Designing a nanobody against flavodoxin

The surface this nanobody covers on flavodoxin, from the Terrabacteria group, combines arginine-rich helices with loops that expose nonpolar side chains.

Target sequence: MRALVVYESMFGSTRIIAEAIAIGLSTQGVDVEASEVGTTSPRVEDDIDLLVVGAPTHTFTLSRPQTRSAAADQAAAPLVSTGMGLREWLNKLPRGGDMAVAAFDTHADKKVPGSASRAAHRRLRRRGYRAVLPAECFYVAGMQGPLVDGEIDRARTWGAELAITLQQSHGARATG

Starting nanobody: EVQLVESGGGLVQAGGSLRLSCVASGINLSDDDTAWYRQPPGNERDWVATITEDGSAYADSVKGRFTVSRDNAKNTLYLQMNSLEPEDTATYYCWDDDDDIWGQGTLVTVSS

Predicted complex (target, then binder):
Amino acid sequence: MRALVVYESMFGSTRIIAEAIAIGLSTQGVDVEASEVGTTSPRVEDDIDLLVVGAPTHTFTLSRPQTRSAAADQAAAPLVSTGMGLREWLNKLPRGGDMAVAAFDTHADKKVPGSASRAAHRRLRRRGYRAVLPAECFYVAGMQGPLVDGEIDRARTWGAELAITLQQSHGARATG
Amino acid sequence: EVQLVESGGGLVQAGGSLRLSCVASGINLSDDDTAWYRQPPGNERDWVATITEDGSAYADSVKGRFTVSRDNAKNTLYLQMNSLEPEDTATYYCWDDDDDIWGQGTLVTVSS
């Protein structure tokens, strides 16, 4: 079983969560790679069983070029993701297929309704992909971090849960 | 084809009110996260208000004065703007997040 974790990250928190999810998946025997969205083809290989996508929440949703530019202007160091965001990547993702999907985000804990993971999850569902679990938020203390205590461990646990849930679903589908 | 068309902009004196409308075609707004943005002259587009199935939220600069709503039967997003200030002068845009579609905008000018 192979998984690909595609992430957008501005200040590093989302990358850390993506890597923790990948560790959680690997503890369940999944062959997993975490890859930055700007360096990842939206033509995902046919042997990927699970695609996990993640991005920071910008206001209520996925980033846009303006909001990425604003983040770059505020940064003391280069951003992790300097090119295409997850919004544009998902617009290029083919429709349909047997690949399972999941979405996560990083999110400030004081909230406007909506989130990047909800936006990504809906886009994936509307493209015909089957979601393994509901969209998940991982909390940051502020725009530039740090992650709230315990969120890295929770991300590892969520990665393991994705693997377990998918493995049970694959068993059920194979008998049908 | 998907389209969003804003209307209801115009010239109004400070303290006045306007209601903006955004009529959608080719999509069903009730299924989507939708928002109002504004672009003051010479500036970037700023978020104003969002409505989702879970509720509504507002930028601090408009909270208490503006109300976003949807009429699902008319497939229309509204922005009720009260107690308008000269700083509210901008082109107002409707946006559907799910399809990444902008309207053409409607100009609001608030005179002192």

Residues are numbered sequentially along each chain, not by an antibody scheme. The target's helices carry Arg87, Arg118, Arg122, Arg123 and Arg126, and its loops carry Phe60, Thr61, Arg64, Val112 and Pro113. The nanobody meets them with its framework and its three binding loops, CDR1, CDR2 and CDR3.

All structures and outcomes are computed rather than measured, with each mutation judged from a predicted interface. Each round alters the parent, meaning the best design so far.

1. What happens with p.Asp100Leu, in CDR3? The calculation strongly disfavors it. Asp100 only grazes the target's Arg87, yet with leucine there the nanobody cannot be placed reliably. So slight a contact does not explain the result, though removing a negative charge near several arginines may contribute. Asp100 stays.

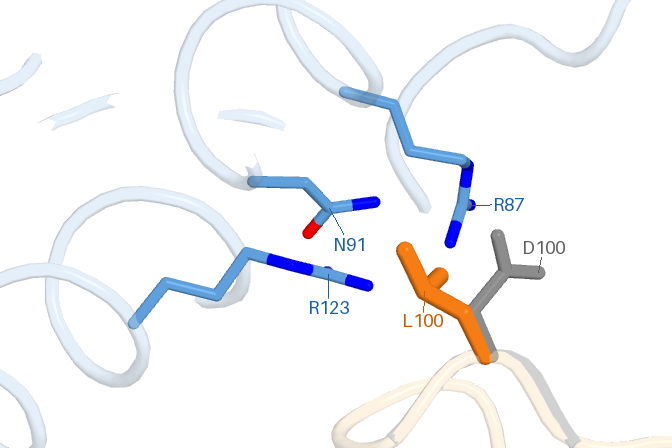
Close-up of p.Asp100Leu laid onto the parent's pose, with the old side chain gray, the new one orange and target residues Arg87, Asn91 and Arg123 blue. Only one of the repeated predictions is pictured each time, with dashes for its possible hydrogen bonds; the text counts only contacts that most of the models share.

2. How does p.Thr52Asp fare in CDR2? It is strongly disfavored, and the parent stands. Threonine rests against the target's Pro113, whereas the aspartate variant yields no trustworthy complex. A proline ring offers a carboxylate nothing in exchange for the water it must shed, so this spot probably prefers a less polar group.

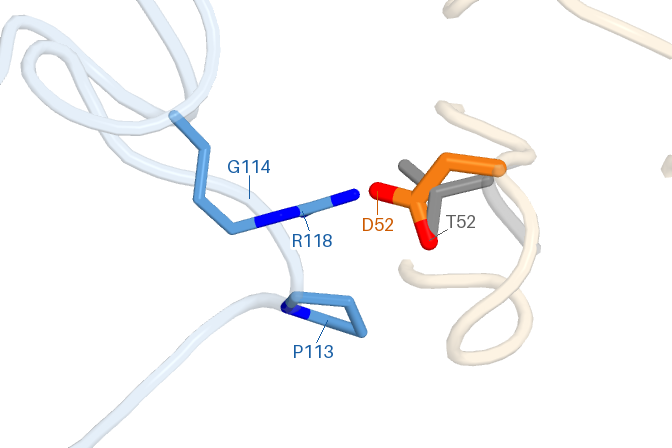
Mutation p.Thr52Asp laid onto the parent's pose, with target Pro113, Gly114 and Arg118.

3. Does shortening a CDR2 acid with p.Glu53Asp matter? The calculation is essentially indifferent, so Glu53 remains. Either acid only brushes the target's Arg118, and new packing between the binder's Asp33 and the target's Arg122 brings no clear benefit. Length seems unimportant at this peripheral position.

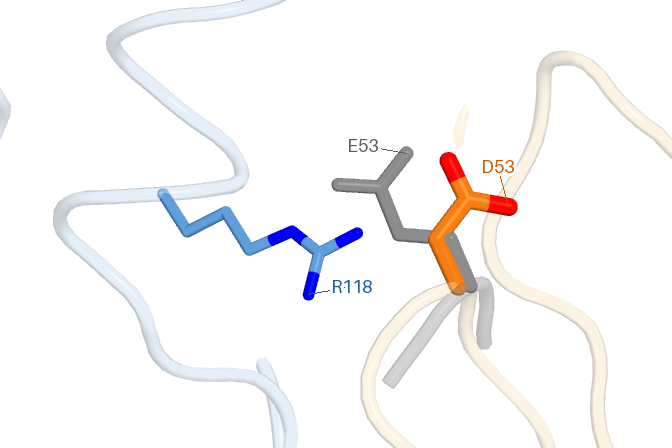
Mutation p.Glu53Asp beside target Arg118.

4. What about lengthening a CDR1 acid with p.Asp33Glu? This is heavily disfavored and is dropped. Asp33 forms salt bridges, close pairings of opposite charges, with the target's Arg118 and Arg122. With glutamate, no dependable binding arrangement emerges. Since the charge is unchanged, the likely problem is that one extra methylene group misplaces it.

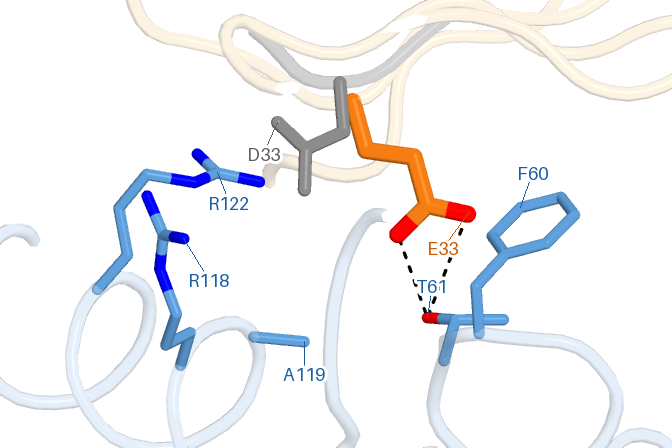
Mutation p.Asp33Glu with target Phe60, Thr61, Arg118 and Arg122.

5. What does p.Ser56Thr do in CDR2? The calculation favors it, and it joins the parent. Both serine and threonine make only glancing contact with the target's Pro113, so the contacts leave the gain unexplained. Threonine's branched side chain may help steady the loop.

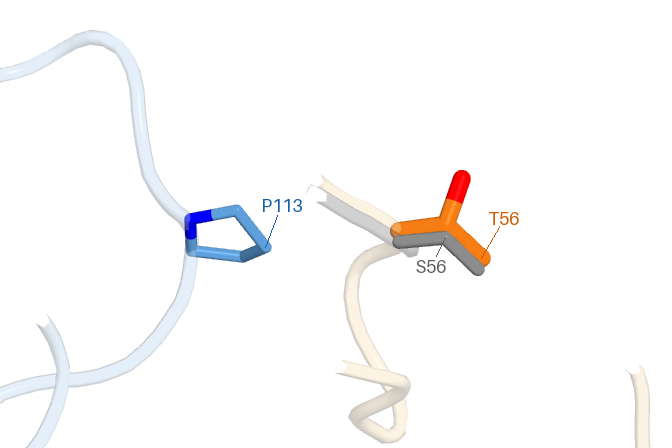
Mutation p.Ser56Thr beside target Pro113.

6. How is p.Asp97Asn, in CDR3, received? It is strongly disfavored, so Asp97 stays. The aspartate packs against the target's Phe60 and Thr61, hydrogen-bonds to Thr61, and holds Arg87 and Arg123 through salt bridges and backbone hydrogen bonds. Asparagine still hydrogen-bonds to Thr61, Arg87 and, through backbone, Arg123, but loses the packing and salt bridges. The binder's Trp95 and Trp102 also leave target Arg64. The two side chains are similar in shape, which points to charge as the important difference.

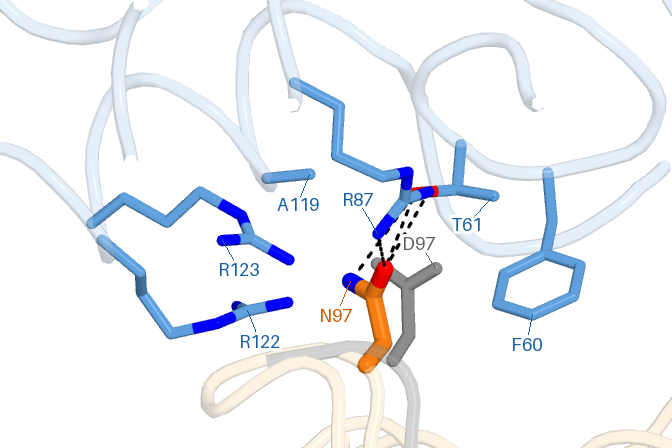
Mutation p.Asp97Asn with target Phe60, Thr61, Arg87 and Arg123.

7. What follows from p.Asp98Ile, next along CDR3? The calculation disfavors it by a wide margin, and it is discarded. Asp98 makes salt bridges to the target's Arg122 and Arg126 and a backbone hydrogen bond to Arg123. Isoleucine lies against these arginines but cannot pair with their charges, and the binder's Asp32 and Asp100 lose salt bridges too. Packing alone appears to be a poor substitute on this positive helix.

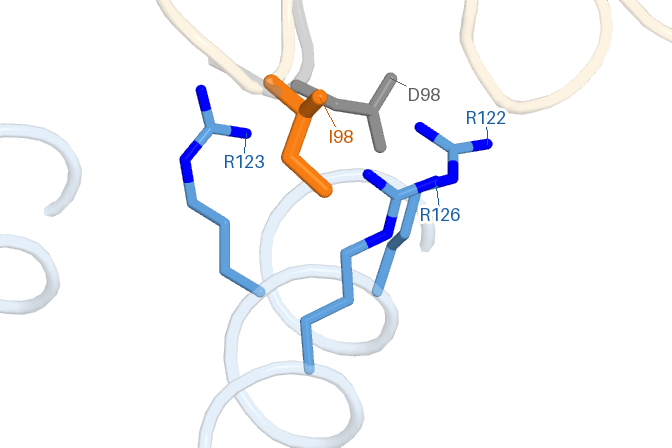
Mutation p.Asp98Ile with target Arg122, Arg123 and Arg126.

8. Where does p.Ala57Val, in CDR2, leave the design? It is strongly disfavored relative to the parent, which is kept. Alanine sits against the target's Val112 and Pro113, while valine keeps only Pro113. Farther off, binder Asp100 loses its salt bridge to target Arg87, and binder Trp102 leaves target Arg64. The bulkier side chain may be nudging the whole nanobody out of position.

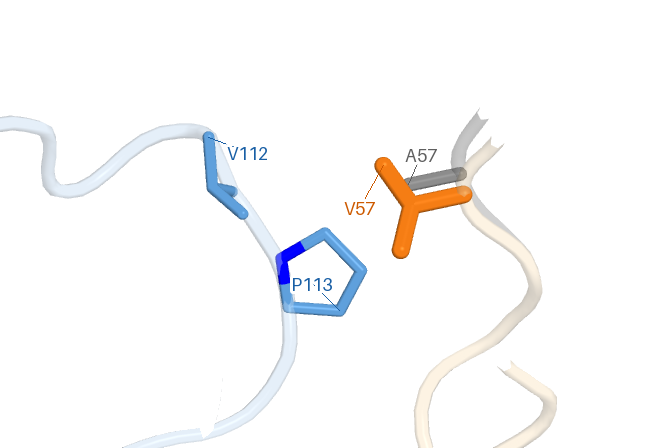
Mutation p.Ala57Val with target Val112 and Pro113.

9. Does p.Thr56Val, in CDR2, make a difference? It is neither favored nor disfavored, and Thr56 is retained. Valine skims the target's Pro113 just as threonine does. It has the same branched shape without the hydroxyl, suggesting that shape matters more here than hydrogen bonding.

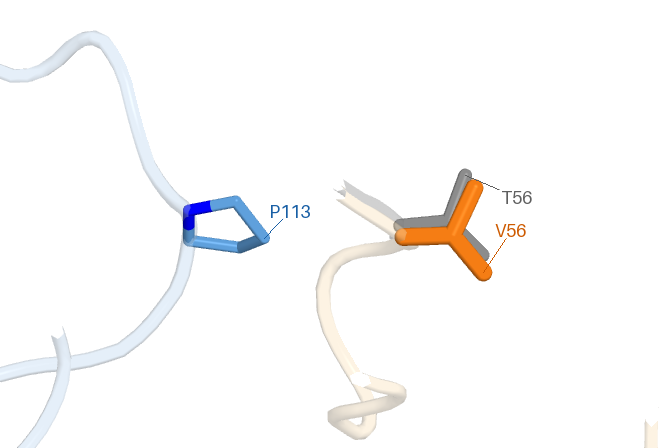
Mutation p.Thr56Val beside target Pro113.

10. What comes of p.Asp99Tyr, in CDR3? The calculation disfavors it, so Asp99 stays. Aspartate lightly touches the target's Arg123, and tyrosine just reaches Arg126 instead. The cost may be indirect, since backbone hydrogen bonds disappear between binder Asp31 and target Arg126, and between binder Asp97 and target Arg87.

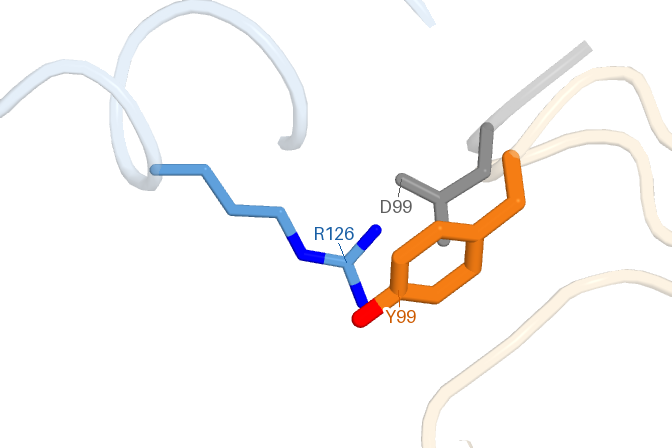
Mutation p.Asp99Tyr beside target Arg126.

11. How does p.Thr52Ile, back in CDR2, compare? It is favored and carried forward alongside Thr56. Isoleucine keeps threonine's contact with the target's Pro113 and also packs against Arg118. Binder Asp31 gains a backbone hydrogen bond to target Arg122, although binder Asp54 gives up its salt bridge to Arg118. Together with round 2, this suggests that the proline ring and the arginine's hydrocarbon stem suit a nonpolar neighbor.

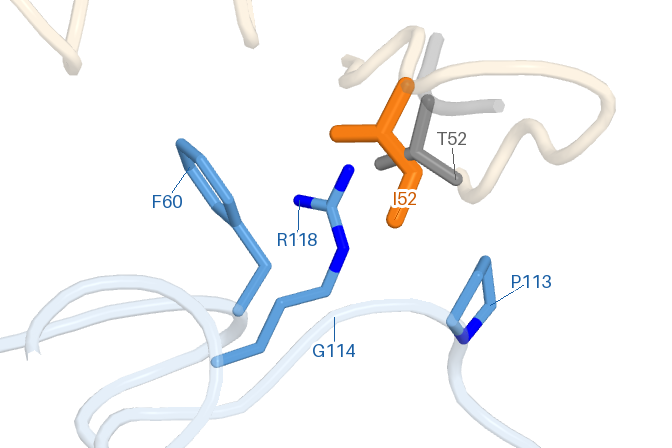
Mutation p.Thr52Ile with target Phe60, Pro113, Gly114 and Arg118.

12. What is the effect of p.Asp97Tyr, in CDR3? It is sharply disfavored and set aside. In this parent, Asp97 engages the target's Phe60, Thr61 and Arg123 and forms a salt bridge with Arg87. The tyrosine variant has no reliable placement. As with asparagine the charge is gone, and the large ring may also crowd the site.

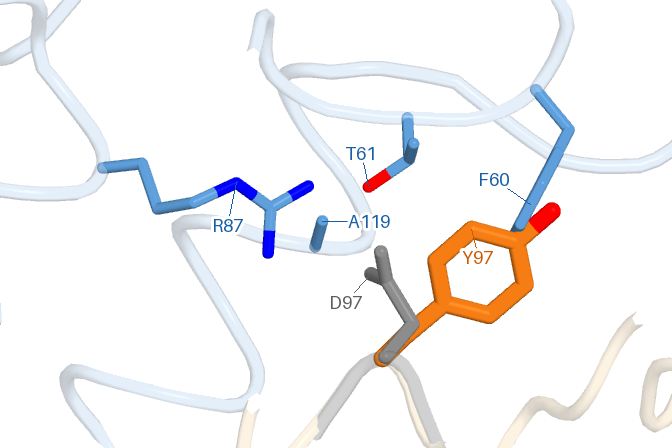
Mutation p.Asp97Tyr laid onto the parent's pose, with target Phe60, Thr61, Arg87 and Ala119.

13. How does the calculation treat p.Asp98Glu, in CDR3? It strongly disfavors the mutation, leaving Asp98 in place. Aspartate bridges the target's Arg122 and Arg126, but glutamate pairs only with Arg126. Binder Asp100 also loses its bonds to target Arg87 and Asn91, and extra packing by binder Trp95 does not compensate. Read with round 7, this implies that the position needs both the charge and aspartate's shorter reach.

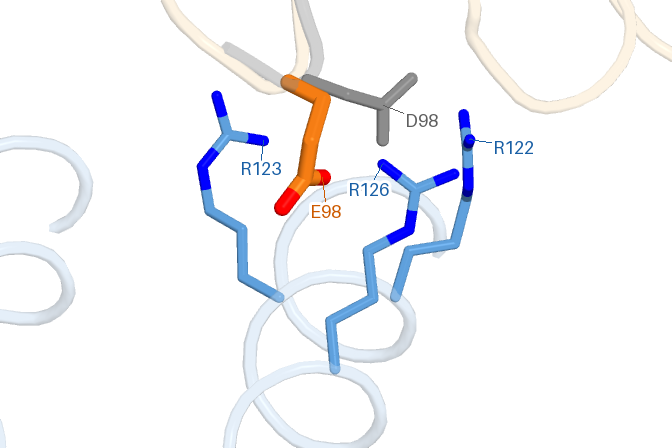
Mutation p.Asp98Glu with target Arg122, Arg123 and Arg126.

14. What does p.Asp33Phe bring to CDR1? The result is strongly disfavored, and the parent is unchanged. Phenylalanine trades the salt bridges to the target's Arg118 and Arg122 for packing against Phe60 and Thr61. Among other shifts, binder Ala35 loses contact with Phe60, and binder Ile52 with Arg118. The new nonpolar contact apparently cannot replace a well-placed charge.

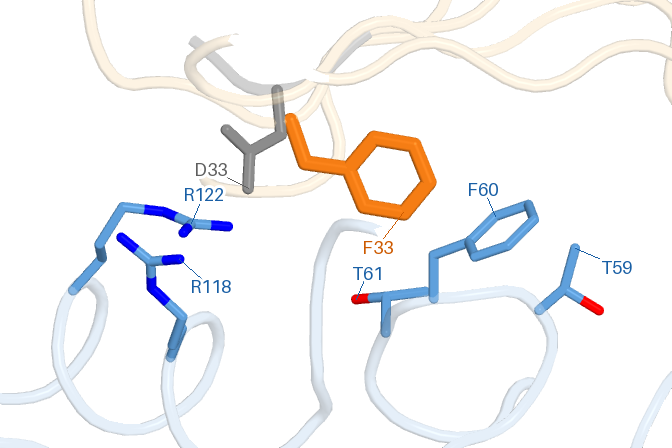
Mutation p.Asp33Phe with target Phe60, Thr61, Arg118 and Arg122.

15. What happens with p.Ala57Gly, in CDR2? The calculation favors it, and it is adopted. Alanine's packing against the target's Val112 and Pro113 dwindles to a faint touch, and binder Tyr37 leaves target Arg64. These losses do not explain a gain. Given the result with valine, less bulk or a freer backbone may let the surrounding interface settle.

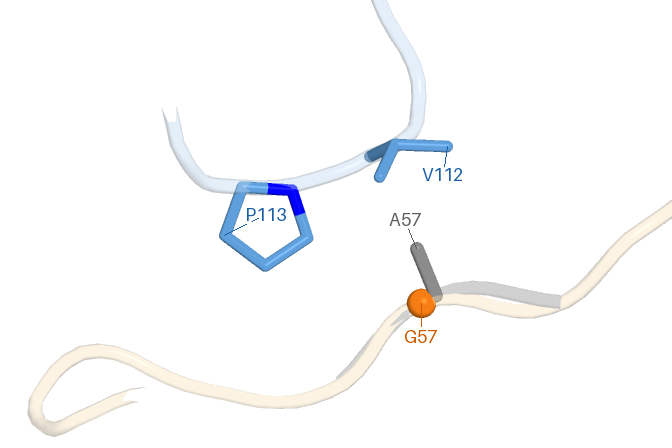
Mutation p.Ala57Gly with target Val112 and Pro113.

The best design is p.Thr52Ile + p.Ser56Thr + p.Ala57Gly. The calculation strongly favors it over the start and predicts its interface with confidence.

Final nanobody: EVQLVESGGGLVQAGGSLRLSCVASGINLSDDDTAWYRQPPGNERDWVATIIEDGTGYADSVKGRFTVSRDNAKNTLYLQMNSLEPEDTATYYCWDDDDDIWGQGTLVTVSS

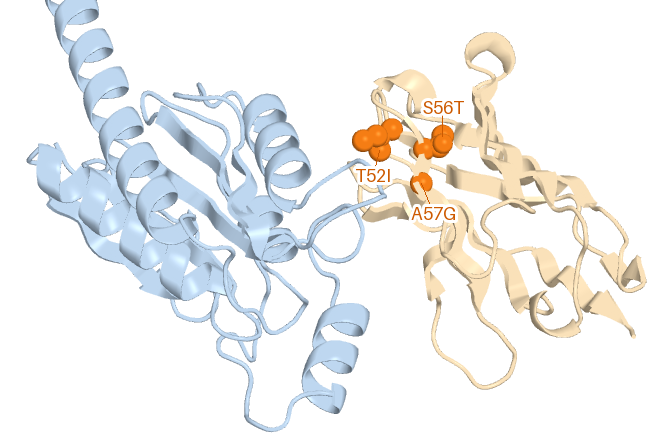
The final complex, with the target pale blue, the binder pale orange and the side chains that differ from the start as orange spheres.

Against this target, the predictions favor short acids facing the helical arginines. The binder's Asp33 pairs with Arg118 and Arg122, Asp97 with Arg87, Asp98 with Arg122 and Arg126, and Asp100 with Arg87 and Arg123. The binder's Ala35, Trp47 and Thr50 cover target Phe60, while its Trp95 and Trp102 rest on target Arg64, though no round tests these positions.

Near the target's Pro113, the predictions favor nonpolar isoleucine at binder position 52, a small branched residue at 56 and glycine at 57. They disfavor an acid at 52, added bulk at 57, removing any of the charges at 33 or 97 through 100, and even lengthening aspartate to glutamate at 33 or 98.